Biochemist: The target is a group-specific protein from Vagococcus, possibly just one domain of it, and the binder is a 94-residue minibinder.

The target's sequence is: MLEQVKVAGTVILNQEDGHKKFLVRKENDQVEFVMTKVDNEYTSLACILNEFRDEVHLDTGNMELVELTSVYFGELKMPLFVFSLDEEKDSLDVEDSIFSWEDPKTLREILENFEISGVPYLS

The starting binder's is: GMKELLKKASEFLDNLGGSNEPFRELVRKFVESGMDDPRLQRRFWLQFMKIAAEKGVSKKYVEAAAMEAYLNSKGDTIEEVMKKFFAALDTLKQ

A model of the two together, with the target as the first chain:
Amino acid sequence: MLEQVKVAGTVILNQEDGHKKFLVRKENDQVEFVMTKVDNEYTSLACILNEFRDEVHLDTGNMELVELTSVYFGELKMPLFVFSLDEEKDSLDVEDSIFSWEDPKTLREILENFEISGVPYLS
Amino acid sequence: GMKELLKKASEFLDNLGGSNEPFRELVRKFVESGMDDPRLQRRFWLQFMKIAAEKGVSKKYVEAAAMEAYLNSKGDTIEEVMKKFFAALDTLKQ
Repeated sequence: MLEQVKVAGTVILNQEDGHKKFLVRKENDQVEFVMTKVDNEYTSLACILNEFRDEVHLDTGNMELVELTSVYFGELKMPLFVFSLDEEKDSLDVEDSIFSWEDPKTLREILENFEISGVPYLS
Repeated sequence: GMKELLKKASEFLDNLGGSNEPFRELVRKFVESGMDDPRLQRRFWLQFMKIAAEKGVSKKYVEAAAMEAYLNSKGDTIEEVMKKFFAALDTLKQ
């Protein structure tokens, strides 16, 4: 049962003023969870952590995993890992990339296209 | 009980190599809270999963067991989730 080909992730950025932002990927005017392929060498969680470290350039050691669930994107089922990160004095610069920090309103729009199943992904 | 499961979890992470200081600190805080706080139980388990993934990226059976245990655990205590995890590990290693 090797049907899973992708993994999704997001990061909740806790800003100093108490507001929250979410890490998203922008693709063709669409806003999506960060996604990457799961290959034979790495686990889903490792793949998404590698994506955040290598492509988004986040310090994954400072992130806390706060939620794991399953989502559907169309008919494609994948795990969704949600991390938390406190805004630090260090810059979290994602400018000039396909990634951005977005308001919670944007997350609501993403969730209209992703259906959270809550069903075990590996069953 | 939970004390034995925490010992198993710690030994499991030790066998993956590397430093366990972040996990030991999490365990310490969890024990100090009285181990019956569901929010800390959930944080403990999720951080265990993250640490395991960071240590053992080539061990897909570990992630499969952890995801199965967590996603099938609606309503379960973290103790029950941990028992399911270790049972699943034995099955998936076959």

Where do they meet?

Structural biologist: The binder's third and fourth helices lie against a target strand running from Glu64 to Ser70. The site also takes in the target's loop and helix around Thr43 and Leu45, and a loop around Tyr121. All the structures and effects on binding here come from computation rather than measurement.

Biochemist: The starting design is our baseline until something beats it. What does the binder mutation p.Gly75Asn do?

Structural biologist: It comes out about level in the prediction, so the baseline stays. Neither glycine nor asparagine at this loop position makes a lasting contact with the target.

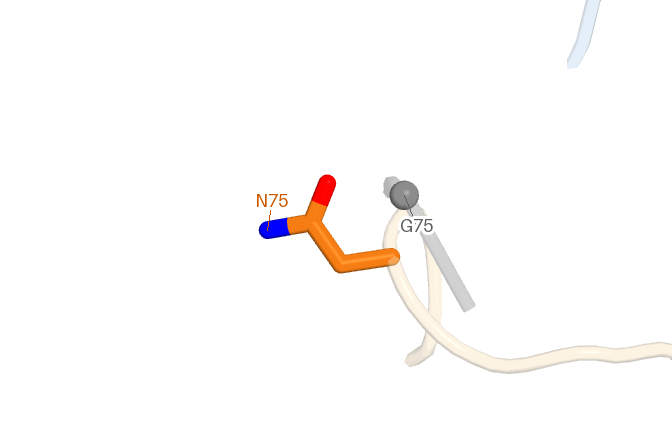
Close-up of p.Gly75Asn, with the old residue gray and the new orange; target residues, blue in close-ups, are too distant to be drawn here. Each close-up shows one of several predicted models, with close polar atoms joined by dashes; some don't hold up in repeat predictions, and the text doesn't count them.

Biochemist: And p.Arg43His/p.Leu46His/p.Lys60Arg?

Structural biologist: That is expected to be a weaker binder. In the baseline, Arg43 forms a salt bridge with target Glu64, Leu46 rests against target Leu65 and Val66, and Lys60 hydrogen-bonds to the target backbone at Asp39 and Tyr42. The variant cannot be placed reliably. Histidine may be a poor substitute for both a long cation and a hydrophobic side chain, but no mutation is isolated.

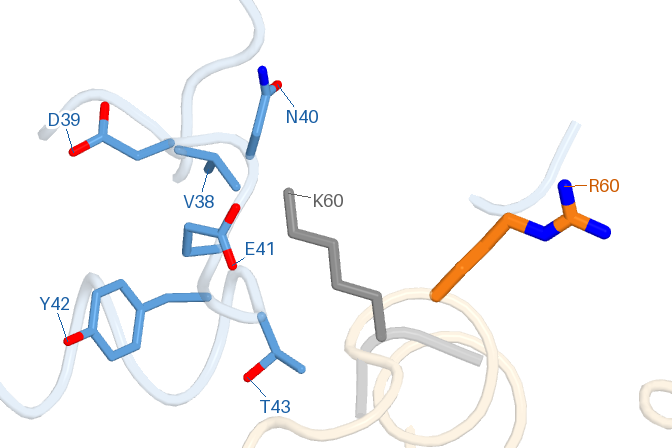
Close-up of p.Lys60Arg with target residues Val38 through Thr43.

Biochemist: What about p.Gln47Phe, in helix 3?

Structural biologist: It is less likely to bind, by the model. Binder Gln47 lies against target Glu64 and hydrogen-bonds to the backbone of target Leu65. Phenylalanine's placement is uncertain, but its ring cannot make that bond, which may explain the loss.

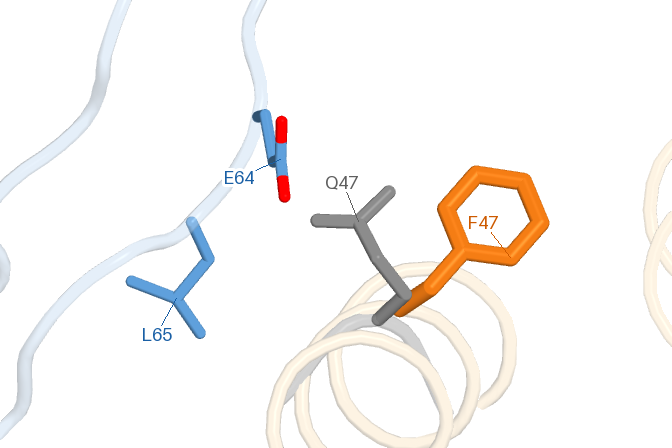
Close-up of p.Gln47Phe with target Glu64 and Leu65.

Biochemist: How does p.Leu40Gln/p.Glu63Asp/p.Ala64Lys fare?

Structural biologist: It comes out far ahead in the prediction and becomes the baseline. Glu63, in binder helix 4, hydrogen-bonds to target Thr43 and the backbone of Ser44 and Leu45. The shorter Asp63 sits against target Thr43 and bonds to both backbone and side chain of Ser44, perhaps a neater fit for a carboxylate at the start of a helix. Binder positions 40 and 64 make no stable contact before or after, and Lys60 lets go of target Asp39 and Asn40. The credit belongs to the trio together.

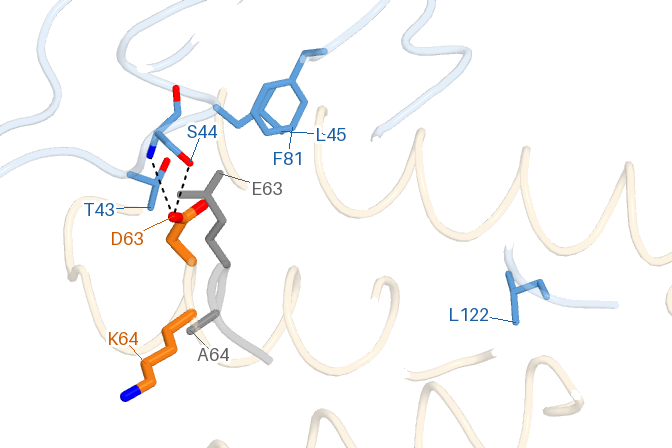
Close-up of p.Glu63Asp/p.Ala64Lys with target Thr43, Ser44, Leu45, Phe81 and Leu122.

Biochemist: What happens with p.Val62Phe, also in helix 4?

Structural biologist: It is expected to be a stronger binder, and is carried forward. Valine has no steady hold on the target, whereas phenylalanine reaches target Thr43. The larger ring probably buries surface that valine leaves open.

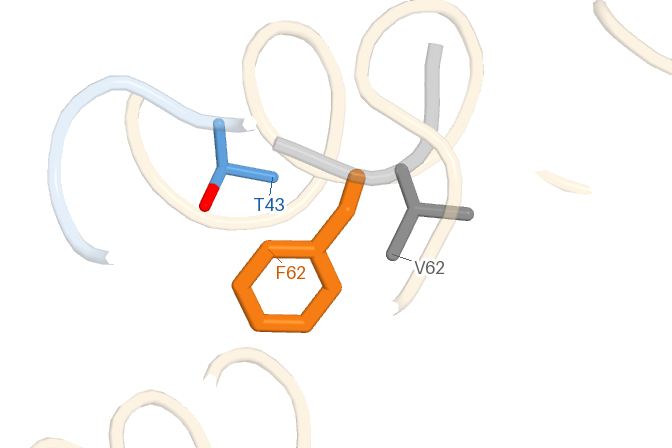
Close-up of p.Val62Phe with target Thr43.

Biochemist: And the round with p.Leu46Ile/p.Lys50Tyr/p.Ile78Val?

Structural biologist: It falls far behind in the prediction. Binder Leu46 covers target Leu65 through Glu67, and Ile78 grazes target Leu122. Binder Lys50 lies along target Leu49, Leu65 and Phe83 while hydrogen-bonding to the backbone of Thr60 and Met63. A rigid tyrosine would probably struggle to do both jobs, but the variant has no dependable placement, and the other mutations may contribute.

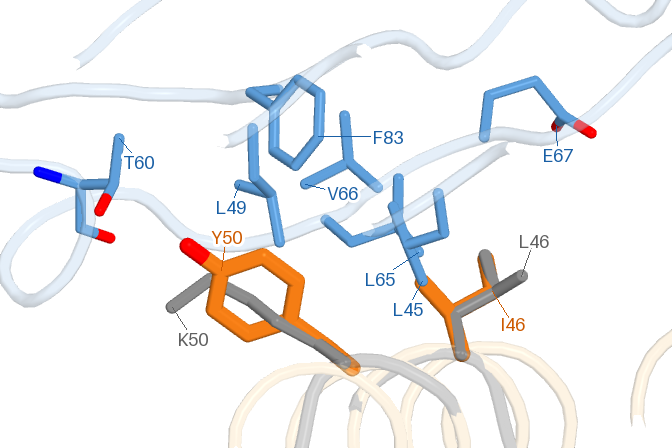
Close-up of p.Leu46Ile/p.Lys50Tyr laid onto the baseline's pose, with target Leu49, Thr60, Leu65, Val66 and Phe83.

Biochemist: What does p.Met67Glu do in helix 4?

Structural biologist: The model makes it less likely to bind. Methionine nestles against target Leu68 and Pro79, while glutamate only brushes target Leu68 and Phe81. Binder Leu46 and Leu71 lose strand contacts too. This hydrophobic patch probably offers a charge little compensation for shedding water.

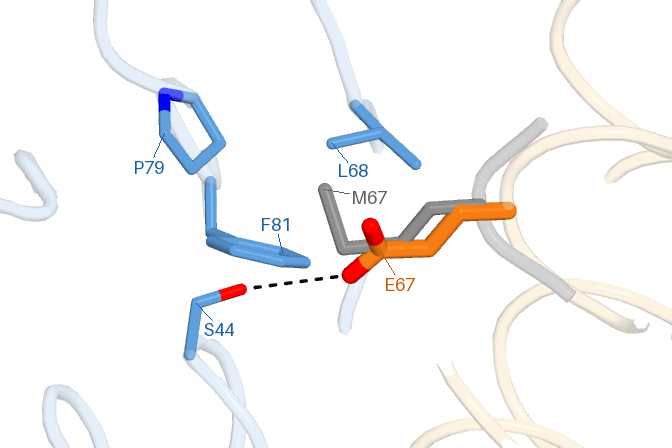
Close-up of p.Met67Glu with target Ser44, Leu68, Pro79 and Phe81.

Biochemist: And p.Leu46Asp, in helix 3?

Structural biologist: That is expected to be a far weaker binder. Leucine's contacts with target Leu65, Val66 and Glu67 give way to an uncertain arrangement. Aspartate likely removes hydrophobic cover while putting a negative charge near the target's acidic Glu67.

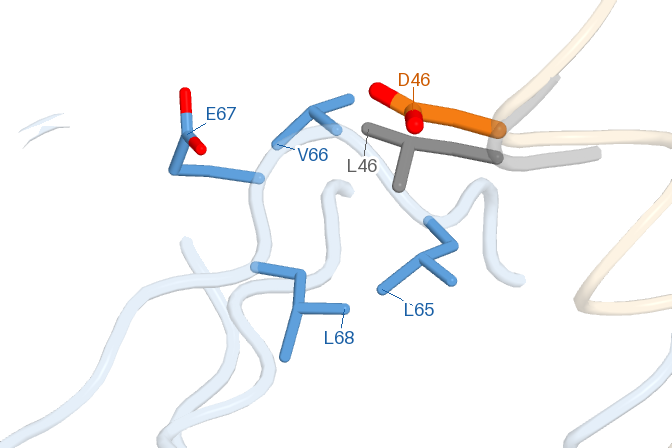
Close-up of p.Leu46Asp laid onto the baseline's pose, with target Leu65 through Leu68.

Biochemist: How about p.Lys50Asn/p.Phe62Val/p.Asp63Glu?

Structural biologist: It comes out far behind in the prediction. Binder Asn50 only skims target Leu45 and Leu65, apparently too short for lysine's backbone bonds. Val62 gives up the ring's contact with target Thr43. Glu63 bonds to target Ser44 and Leu45, and binder Lys60 regains its bond to target Asp39, without rescuing the design. Since two mutations undo earlier changes, Asn50 cannot take all the blame.

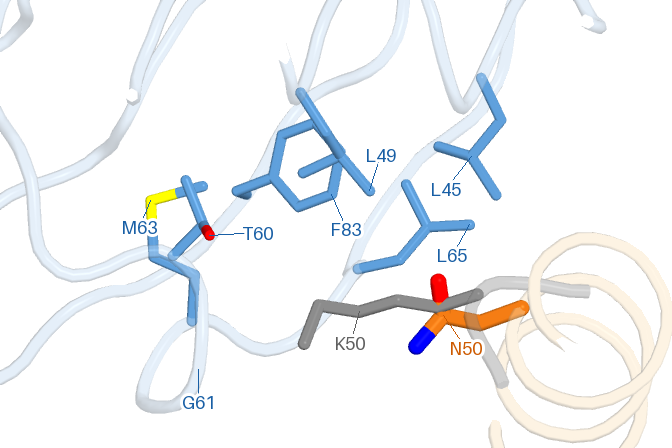
Close-up of p.Lys50Asn with target Leu45, Leu49, Thr60, Met63, Leu65 and Phe83.

Biochemist: What comes of p.Leu71Tyr, in helix 4?

Structural biologist: A weaker binder is expected. Leucine sits against target Leu68 and Thr69, whereas tyrosine meets target Tyr121 instead. Binder Pro38 and Asp76 lose hold of target Ser123, and Leu46 of target Glu67. The ring may fit poorly in leucine's place on the strand.

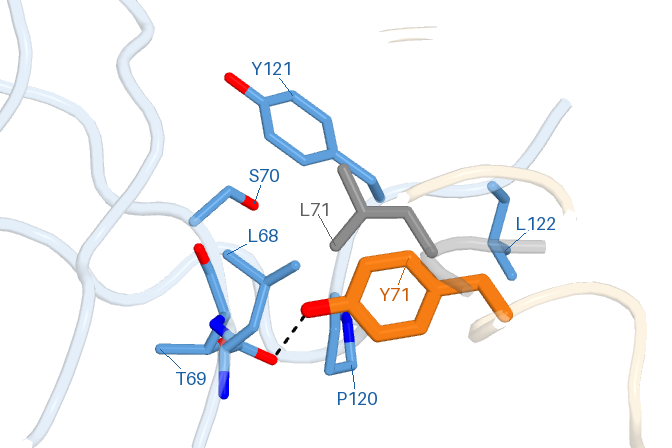
Close-up of p.Leu71Tyr with target Leu68, Thr69 and Tyr121.

Biochemist: And p.Arg42Gly/p.Glu54Tyr/p.Leu71Asp?

Structural biologist: It is far less likely to bind, by the model. Binder Arg42 and Glu54 touch the target only lightly, near its Glu67 and Thr60 respectively, and the variant's contacts cannot be assigned. Aspartate probably suits target Leu68 poorly, and glycine may loosen helix 3, but this round cannot separate those effects.

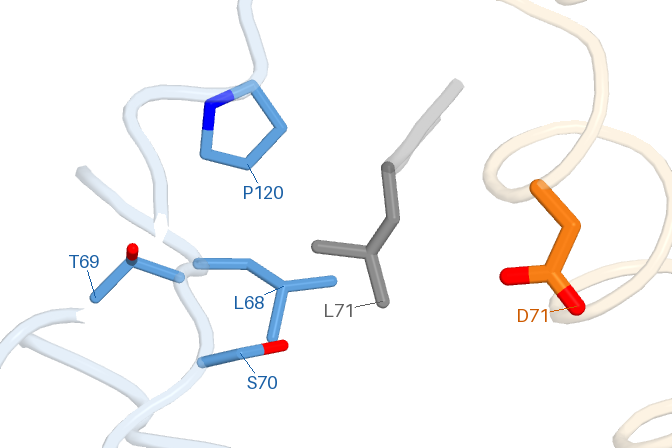
Close-up of p.Leu71Asp laid onto the baseline's pose, with target Leu68, Thr69, Ser70 and Pro120.

Biochemist: What about p.Leu46Phe/p.Tyr70Lys/p.Ser73Val?

Structural biologist: The prediction puts it far behind. Phe46 keeps leucine's contacts and adds target Leu68. But binder Tyr70 hydrogen-bonds to target Glu67 and lies against Leu68, Pro120 and Tyr121, and Lys70 keeps none of that. In the binder's loop, Val73 lacks the hydroxyl for serine's bond to the backbone of target Tyr121. These losses plausibly outweigh any gain.

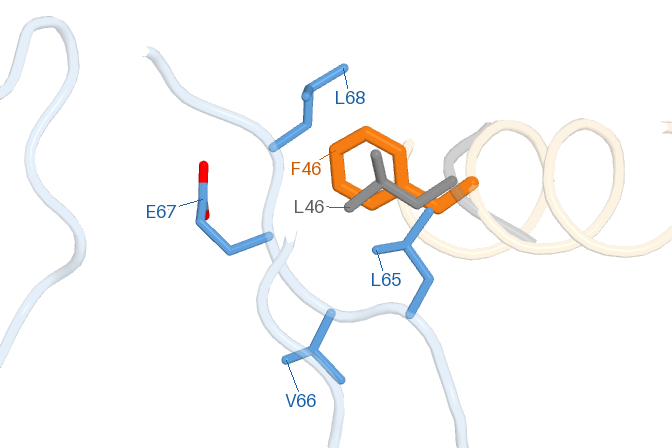
Close-up of p.Leu46Phe with target Leu65 through Leu68.

Biochemist: How does p.Pro38Asp do, in helix 3?

Structural biologist: It is about as likely to bind, by the model, and is not kept. Proline touches target Ser123 and aspartate makes no lasting contact, suggesting that this contact is dispensable.

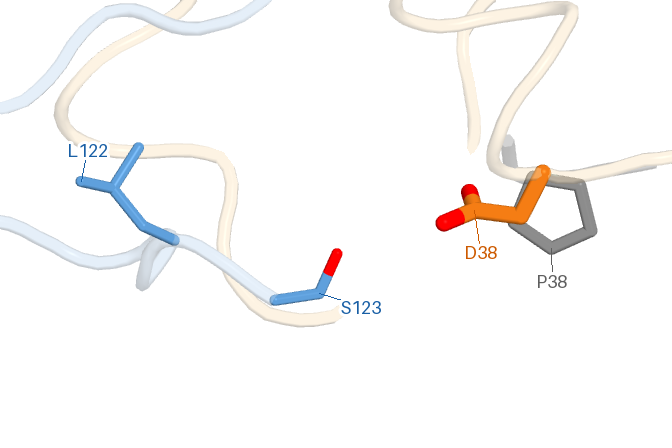
Close-up of p.Pro38Asp with target Leu122 and Ser123.

Biochemist: And p.Tyr70Lys by itself?

Structural biologist: It is expected to be a much weaker binder. Lysine retains only target Tyr121, losing the bond to Glu67 and the contacts with Leu68 and Pro120. Binder Leu46 and Leu71 also lose strand contacts. A positive charge near a glutamate looks attractive, but this spot seems to need the ring and its hydroxyl. This mutation could by itself account for the earlier triple's result.

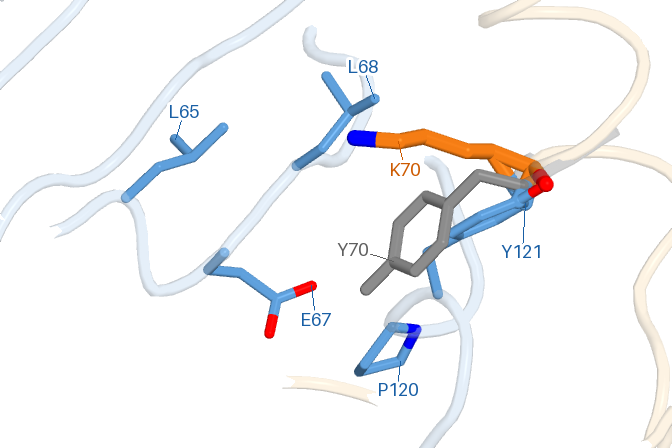
Close-up of p.Tyr70Lys with target Glu67, Leu68, Pro120 and Tyr121.

Biochemist: What does p.Ile78Leu do, in helix 5?

Structural biologist: It comes out ahead in the prediction and becomes the baseline. Both side chains merely graze target Leu122, so their own contacts don't explain the gain. Binder Lys74 now leans on target Tyr121, which may reflect an adjustment of the neighbouring loop.

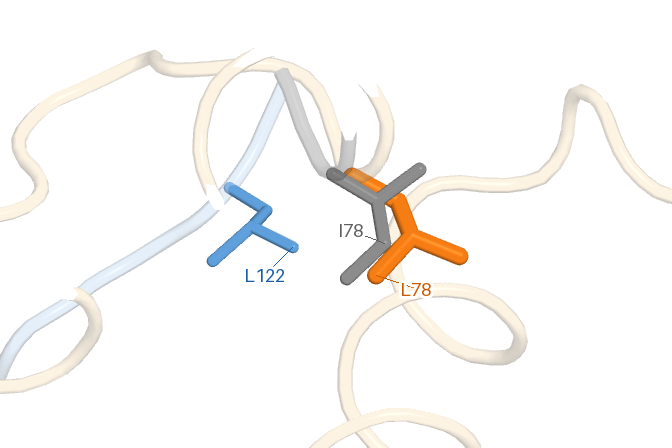
Close-up of p.Ile78Leu with target Leu122.

Biochemist: And p.Phe62Trp/p.Ala65Lys/p.Gly75Asn?

Structural biologist: By the model, it is much less likely to bind. In this baseline Phe62 contacts target Thr43, Leu45 and Phe81, and tryptophan keeps only Thr43. Binder Gly75 now has a backbone-to-backbone bond with target Tyr121, which asparagine loses, so that once neutral mutation may matter here. Position 65 has no stable contact either way. The binder shifts, gaining some contacts but breaking its Arg42 salt bridge to target Glu67. No single cause is isolated.

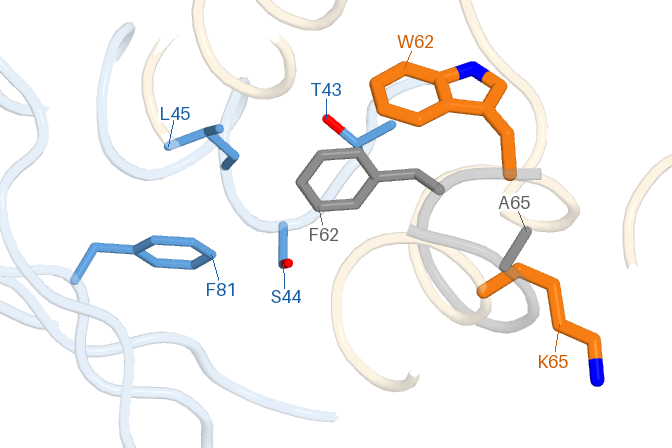
Close-up of p.Phe62Trp/p.Ala65Lys with target Thr43, Ser44, Leu45 and Phe81.

Biochemist: What about p.Lys83Glu, in helix 5?

Structural biologist: The prediction is essentially unchanged, and the baseline stands. Neither residue engages the target, which probably explains why reversing the charge matters so little.

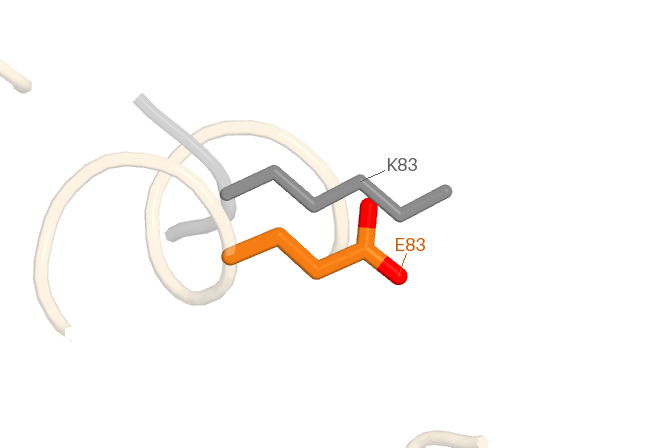
Close-up of p.Lys83Glu, with no target residue near enough to draw.

Biochemist: And p.Val81Tyr, in the same helix?

Structural biologist: It lands far behind in the prediction. Valine rests on target Leu122, while tyrosine finds no stable contact. The backbone bonds from binder Gly75 and Asp76 to target Tyr121 and Ser123 also disappear, suggesting that the bulky ring pushes the two loops apart.

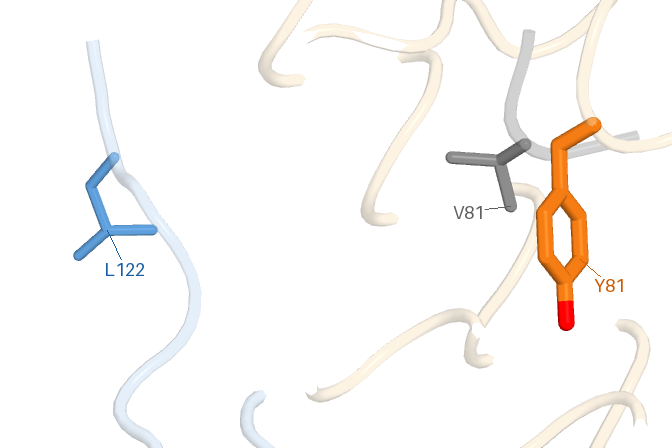
Close-up of p.Val81Tyr with target Leu122.

Biochemist: Which design is best overall?

Structural biologist: The one carrying p.Leu40Gln/p.Val62Phe/p.Glu63Asp/p.Ala64Lys/p.Ile78Leu. It is expected to be a far stronger binder than the start, and its interface is confidently predicted.

Its sequence is: GMKELLKKASEFLDNLGGSNEPFRELVRKFVESGMDDPRQQRRFWLQFMKIAAEKGVSKKYFDKAAMEAYLNSKGDTLEEVMKKFFAALDTLKQ

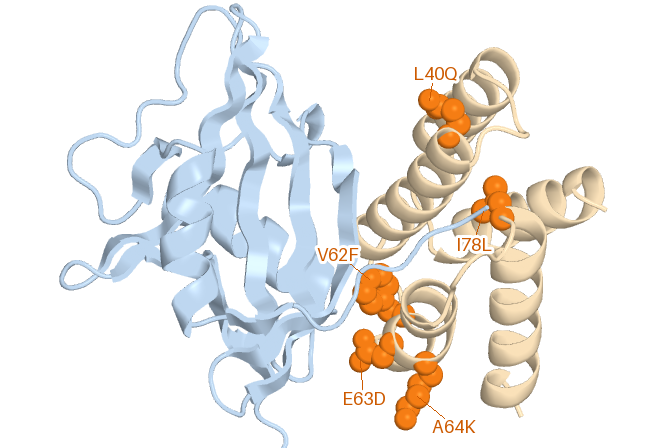
The whole final complex, with the target pale blue, the binder pale orange and side chains that differ from the start as orange spheres.

Biochemist: So what does this target want from a binder?

Structural biologist: The predictions favor hydrophobic cover along the target strand from binder Leu46, Met67 and Leu71, with Tyr70 supplying both a ring and a hydrogen bond. They favor polar side chains long enough to reach the target backbone, as binder Gln47 and Lys50 do. Near target Thr43 they prefer phenylalanine at binder position 62, with Asp63 supported only as part of a combination. Beside target Leu122 they favor modest aliphatic residues, binder Leu78 and Val81, with the adjoining loop pairing backbone to backbone with the target.

They argue against acids at binder positions 46 and 67, lysine at 70, and aromatic rings at 47, 71 and 81. Added bulk appears useful where it reaches uncovered surface, and costly where it replaces a hydrogen bond or a side chain that already fits.